The binder covers a surface of a Bordetella type III secretion system chaperone made of a helical stretch and the β-strands beside it. Both parts expose hydrophobic side chains, with polar and charged groups around them.

The target sequence is: MNQSMHPVIADYVARHGITVPEPFRGRVTVVVDERYRVHLQAAGENAVAMICRLASLPAGGATRDQWLLNVGKLALGTVSMCPASCVIDPNENALWLQHILTPGEGISLDESMGQFVNALSFWTGALPRQA

The starting design, a 91-residue minibinder, is: SLPSFLVVIKYEQNGKKRVAFTGVYMKSEDELKAQLKELKKEYKEKGIIIYGVEIFEVKGEFGLVKASDDDDEDEDVSDVLKRFALENYRN

Folding the sequences together gives this model.
Amino acid sequence: MNQSMHPVIADYVARHGITVPEPFRGRVTVVVDERYRVHLQAAGENAVAMICRLASLPAGGATRDQWLLNVGKLALGTVSMCPASCVIDPNENALWLQHILTPGEGISLDESMGQFVNALSFWTGALPRQA
Amino acid sequence: SLPSFLVVIKYEQNGKKRVAFTGVYMKSEDELKAQLKELKKEYKEKGIIIYGVEIFEVKGEFGLVKASDDDDEDEDVSDVLKRFALENYRN
């Protein structure tokens, strides 16, 4: 499967000497601090997403709903400190951290990556434990 | 399923106006408004003044952007996020 790489991602890959396996499958994975697997991918035509898996969700029912409510309260209370949002991947039943960068809007991918990793450090420490 | 919302908060901190946004799951919009009222109080104690709030109900779950996502339906949330990110950098 061949896909072209978003120019902003391609520039980042080149500047940091990142090896991207062929064929390109739409995603570049950068490992930060030997811990965070940050994925870079296109988000439509003009944007780039940074995403990283945070946690598995509870299997279902009231426990899952309460866990998501607690995550929502935390996200709302910290919105001014984090540029990223928690989102759900229903295929893996998992919580992910996601940031959408629109190129040419004043912040570089490098700066955004630093902010994203800070948010990852916060969320990995702050997520409510499953019951 | 639990309703989801995109919340956009316009606030001032250290003399700078900023825009922040997040997706949240709440029991209802009324409960979200109650949480935002509490947030306004908490932020004021930290020197953060909220001067504007916009709430958008998200149809379906607040979803993950995927590598091959060409579906315009998912772009509605993305477009909102892009707009408010741009506003933040202009101010």

Every structure and outcome here is computed, from an assessment of the modelled interface, and none is measured. Each mutant is built on the incumbent, the best design so far, and compared with it. All mutations are in the binder.

## Mutant 1: Y43W and A67V

With Y43W and A67V, predicted affinity is lower. In the start, the binder's helical Y43 hydrogen bonds to target S80 and the backbone of G77 and S80, while its loop residue A67 rests on target G26. Tryptophan lacks the hydroxyl and valine adds bulk, so either could be responsible. The mutant has no reliable pose to settle it.

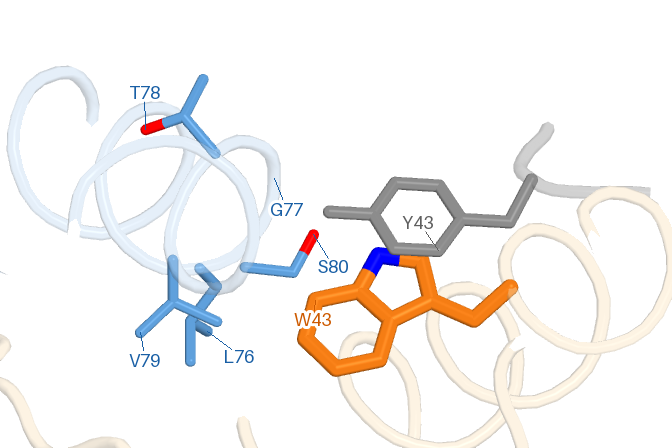
Y43W beside target G77, V79 and S80, with the old side chain gray, the new one orange and target residues blue. Only one of the repeated predictions is pictured each time, with dashes for its possible hydrogen bonds; the description keeps to bonds found in a majority of the models.

## Mutant 2: L2K and K82L

Computed binding goes down sharply for L2K plus K82L, and the binder's placement becomes uncertain. Its N-terminal L2 lies against target D65 and L69, whereas K82, in its second helix, only grazes target A43 and A47. Losing leucine's hydrophobic contact is a plausible cost, but the mutations are not tested separately.

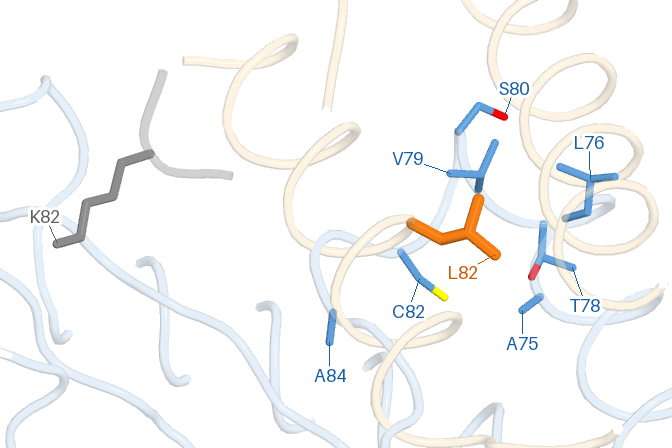
K82L, overlaid on the earlier design's pose, with target L76, V79 and S80.

## Mutant 3: Q35M and F62Y

The Q35M, F62Y mutant is predicted to bind worse. Binder Q35, in the first helix, leans on target K73. The binder's loop residue F62 sits on target V87 and shares a backbone hydrogen bond with I88. An added hydroxyl may suit that nonpolar spot poorly, though with two changes and no dependable pose this is a guess.

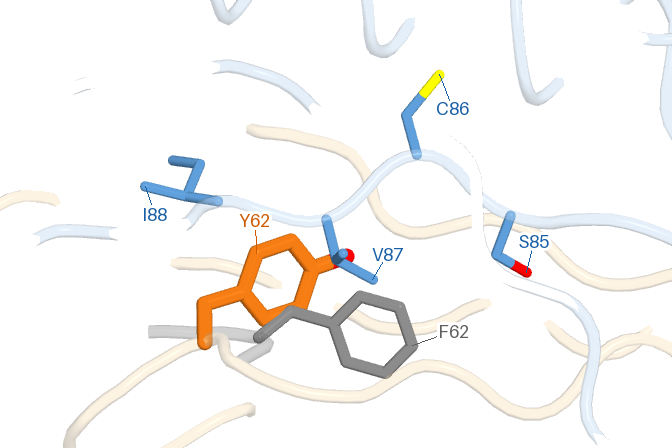
F62Y, superposed on the earlier design's pose, near target V87 and I88.

## Mutant 4: Q35E

Q35E alone is strongly disfavored by the calculation. You might expect glutamate to pair with target K73, which the glutamine touches, but no convincing complex emerges. The contacts do not explain the loss.

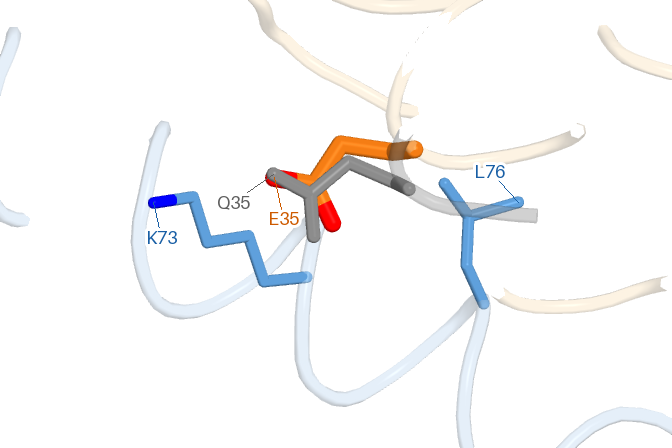
Q35E with target K73 and L76.

## Mutant 5: G63M and K82V

G63M with K82V leaves predicted affinity essentially unchanged. The binder's loop glycine only brushes the target strands, while methionine reaches target P90, and V82 skims target I100. Binder I9 gains contact with target V79, but binder L39 loses target G77. These exchanges may cancel, and the incumbent stays.

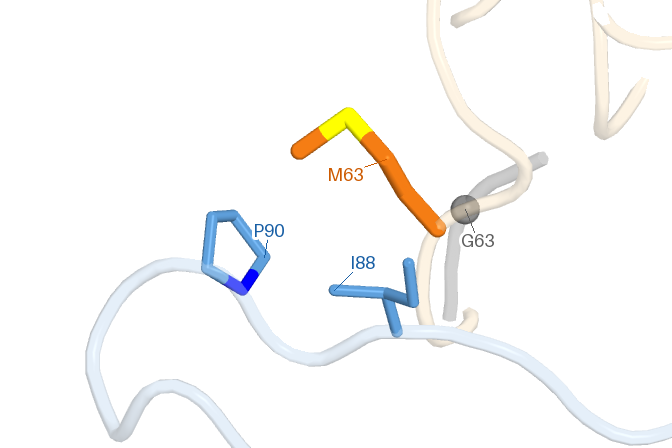
G63M next to target I88 and P90.

## Mutant 6: L36V and K66T

The predicted effect of L36V and K66T is negative, with no trustworthy pose. Binder L36, in the first helix, meets target L76, and a shorter, β-branched valine could reach it less well and weaken the helix. Binder K66 has only glancing contact with target Q41, A42 and N91, but its role cannot be excluded.

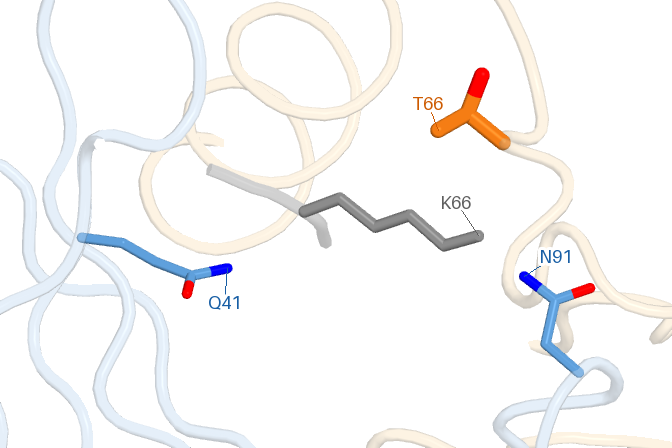
K66T, placed on the earlier design's pose, near target Q41 and N91.

## Mutant 7: I48L

I48L is predicted to bind much worse, and the model cannot place it with confidence. The binder's loop residue I48 hardly touches target S80, so direct contact explains little. The altered branching may disturb the binder's own packing.

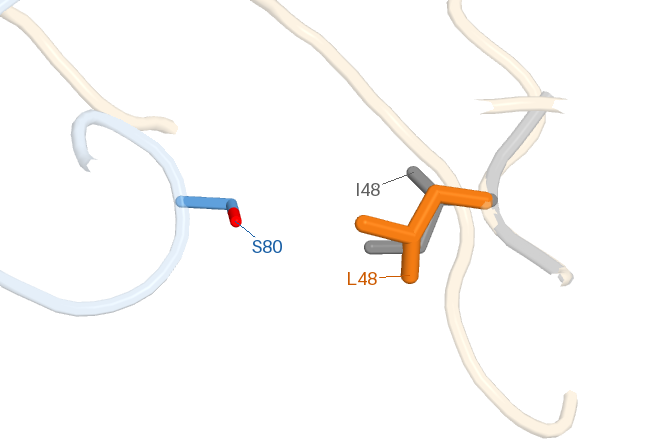
I48L, overlaid on the earlier design's pose, beside target S80.

## Mutant 8: L39P and L64E

Computed binding goes down with L39P and L64E, and the pose is unresolved. Binder L39 lies on target L76 and G77, and proline here could break the first helix. Binder L64 nestles among target I51, V87, D89 and W96, where glutamate would bring charge into a mostly hydrophobic pocket beside an aspartate. Either could account for the result.

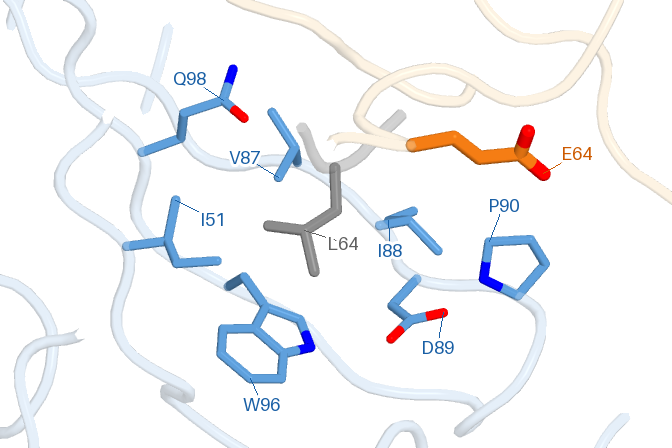
L64E among target I51, V87, D89 and W96.

## Mutant 9: E61W and K66A

E61W together with K66A is neutral in the calculation. Binder position 61 trades a salt bridge with target R64 for tryptophan packing along target C86, V87 and I88, while A66 makes no lasting contact. Binder I9 picks up target V79, and binder V65 loses its backbone hydrogen bond to target Q41. The new packing seems only to offset the lost polar contacts, so neither mutation is kept.

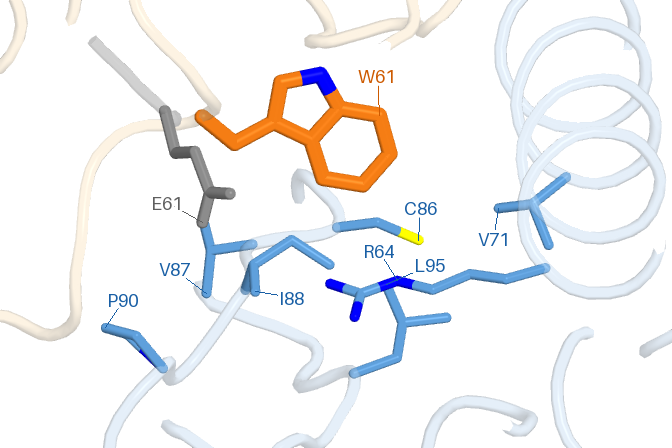
E61W with target R64, C86, V87 and I88.

## Mutant 10: L36N

Predicted affinity is far lower for L36N, which yields no credible pose. Asparagine puts a polar amide where the binder's leucine meets target L76. Taken with the earlier valine mutant, this suggests a need for a full-length hydrophobic side chain, for the contact or for the binder's fold.

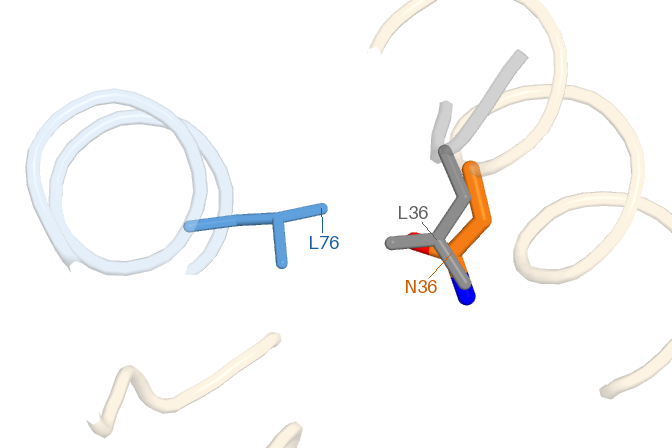
L36N, superposed on the earlier design's pose, facing target L76.

## Mutant 11: S68D

S68D is favored by the calculation and becomes the incumbent. Neither serine nor aspartate holds a steady target contact from this binder loop. The gain appears elsewhere, with binder T22 settling against target A75, so the effect may be indirect.

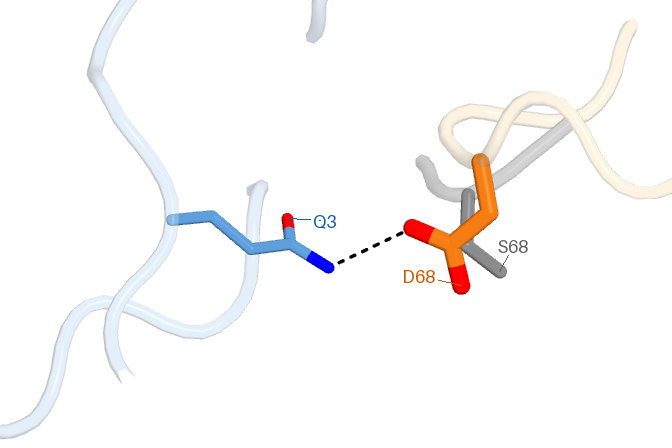
S68D in the vicinity of target Q3.

## Mutant 12: L81H and K82Y

For L81H with K82Y, the predicted effect is strongly negative and the binding mode uncertain. In the incumbent's second helix, L81 grazes target Q98 and K82 rests on target A43. Two rigid rings may fit poorly against these strands, but the blame cannot be divided.

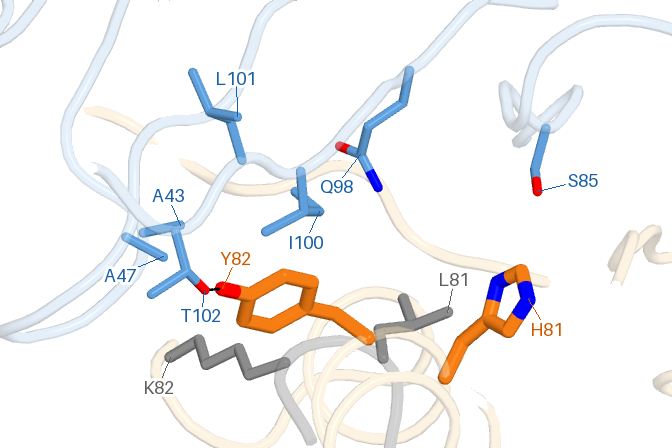
L81H and K82Y near target A43, Q98 and I100.

## Mutant 13: Q35E

Retested with S68D in place, Q35E is predicted to bind worse. Glutamine and glutamate both make only faint contact with target K73 and L76. No salt bridge appears to repay the added charge, and the contacts offer no clear cause.

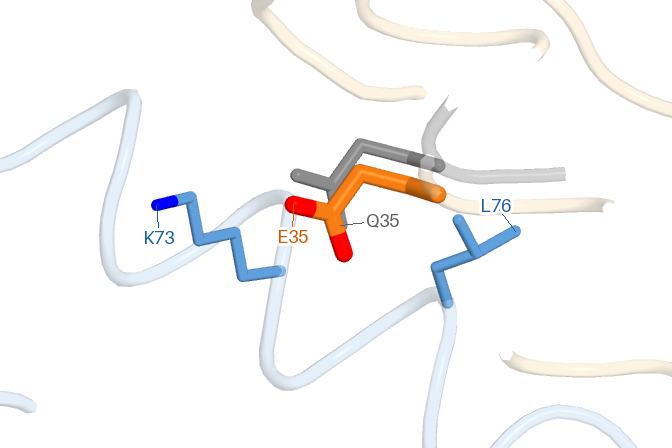
Q35E alongside target K73 and L76.

## Mutant 14: G23H and L64P

Computed binding goes up with G23H and L64P, and both carry forward. In the binder's second strand, G23 only skims target A75 and C86, whereas H23 hydrogen bonds to the C86 backbone. Binder P64 keeps leucine's contacts with target V87, D89 and W96, though not I51 in this model.

Binder Y25 gains a hydrogen bond to the target I88 backbone, and binder L2 and V24 add packing on target L68 and L76, respectively. The T22 contact with target A75, the E61 salt bridge and the F62 backbone bond are lost. Better anchoring of the strand and a stiffer loop could each contribute.

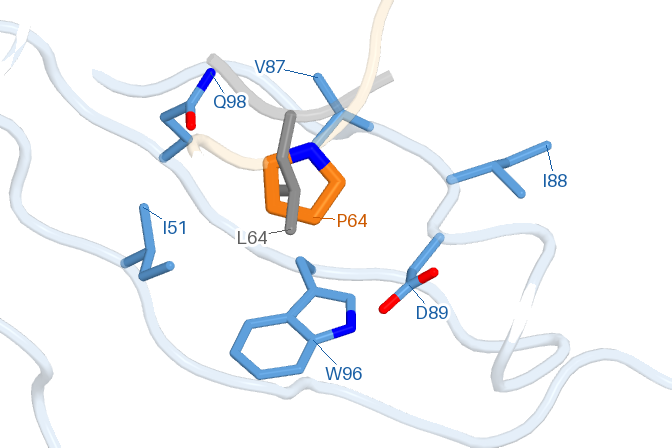
L64P among target I51, V87, D89 and W96.

## Mutant 15: D68Y and L81A

D68Y plus L81A makes little difference to computed binding, so the incumbent stands. Binder D68 by now hydrogen bonds to target Q3, which tyrosine only brushes. A81 gives up leucine's contact with target I100, and binder A67 loses target R27. These peripheral contacts appear dispensable here.

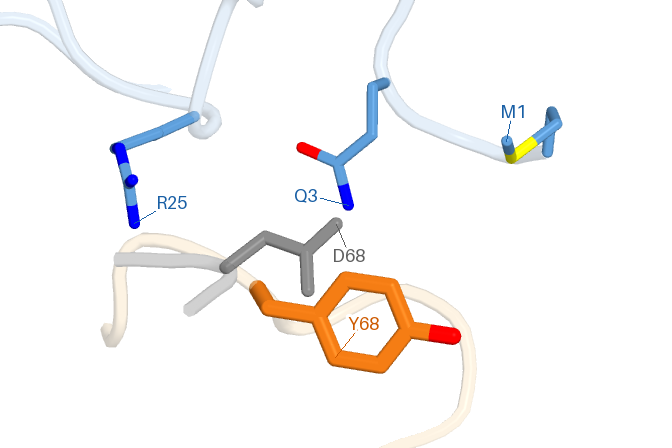
D68Y with target M1, Q3 and R25.

## Mutant 16: D74N

Predicted affinity holds level with D74N, which is not kept. Neither residue steadily contacts the target from this acidic binder loop, so the charge probably matters little. Binder Y89 gains target I107, while binder V65 loses packing on target Q41.

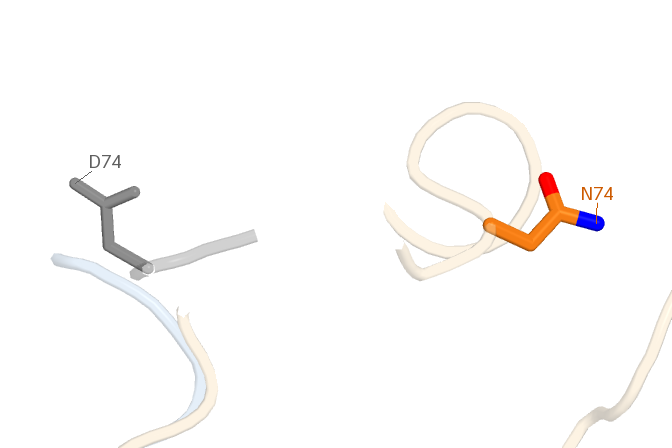
D74N, with the old binder laid onto the new pose and no target residue near enough to draw.

## Mutant 17: M26F

With M26F, predicted affinity is higher, giving a new incumbent. Just after the binder's second strand, methionine makes only light contact with target L69, G72, K73 and L76, and phenylalanine packs against them all. The flat ring probably fills the space that G72, lacking a side chain, leaves on the helix. Binder K82 also gains a hydrogen bond to the target A43 backbone.

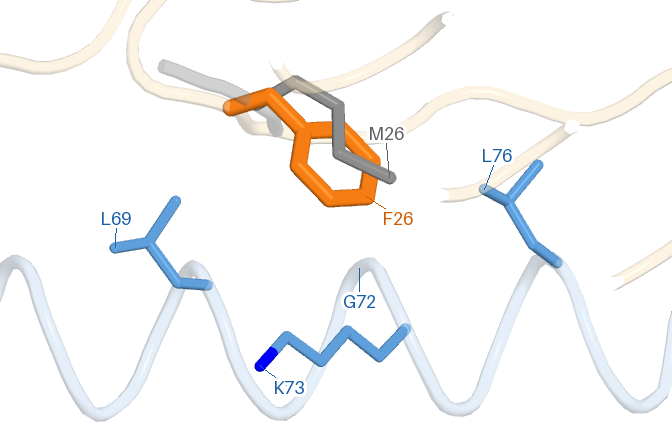
M26F against target L69, G72, K73 and L76.

## Mutant 18: Q35E and Y43H

Q35E combined with Y43H is predicted to bind better, and both are kept. Binder position 35 shifts its packing from target K73 to L76. H43 retains a hydrogen bond to target S80 but gives up tyrosine's backbone bonds and its packing on V79 and S80. The new K82 hydrogen bond goes too.

These losses do not explain an improvement. Since Q35E alone lowers computed binding in earlier designs, it is tempting to credit histidine, but the background has changed and Y43H is never tested alone.

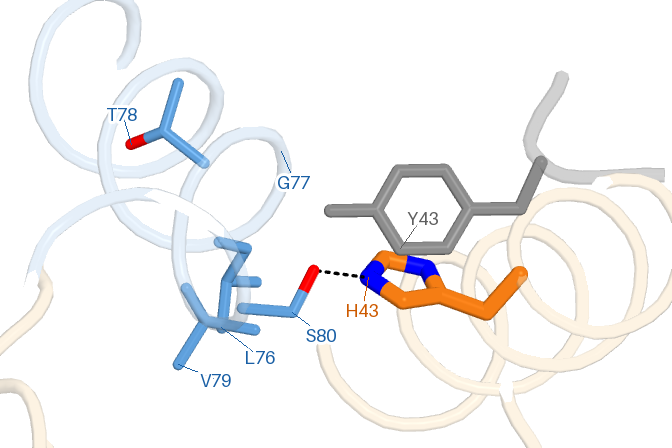
Y43H beside target G77, V79 and S80.

## The overall best design

The last mutant carries G23H, M26F, Q35E, Y43H, L64P and S68D. It is predicted to bind far better than the start, with a confidently modelled interface.

Its sequence is: SLPSFLVVIKYEQNGKKRVAFTHVYFKSEDELKAELKELKKEHKEKGIIIYGVEIFEVKGEFGPVKADDDDDEDEDVSDVLKRFALENYRN

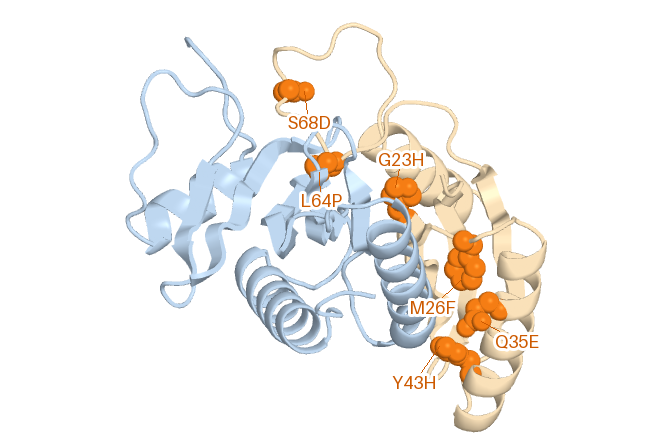
The final complex, with the target pale blue, the binder pale orange and side chains that differ from the start as orange spheres.

## What this target wants

The predictions favor hydrophobic cover for the target helix, centered on L76. Binder V7, V24, F26 and L39 surround that residue, with an aromatic ring at 26 also spanning target G72 and K73. Binder L2 covers target L69, and I9 covers V79. At target S80, a hydrogen-bonding side chain such as the binder's H43 fits.

Along the target strands, the favored design uses backbone hydrogen bonds, from binder F21 and H23 to target S85 and C86, and from binder V65 to target Q41 and Q98. Nonpolar F62 and P64 cover target V87 and W96.

The calculations argue against a polar residue at binder position 36 and against swapping I48 for leucine. Paired mutations also suggest avoiding charge at 2 or 64, proline at 39, and rings at both 81 and 82. Glutamate at 35 is favored only in the final combination, so do not assume that a nearby target lysine will reward it.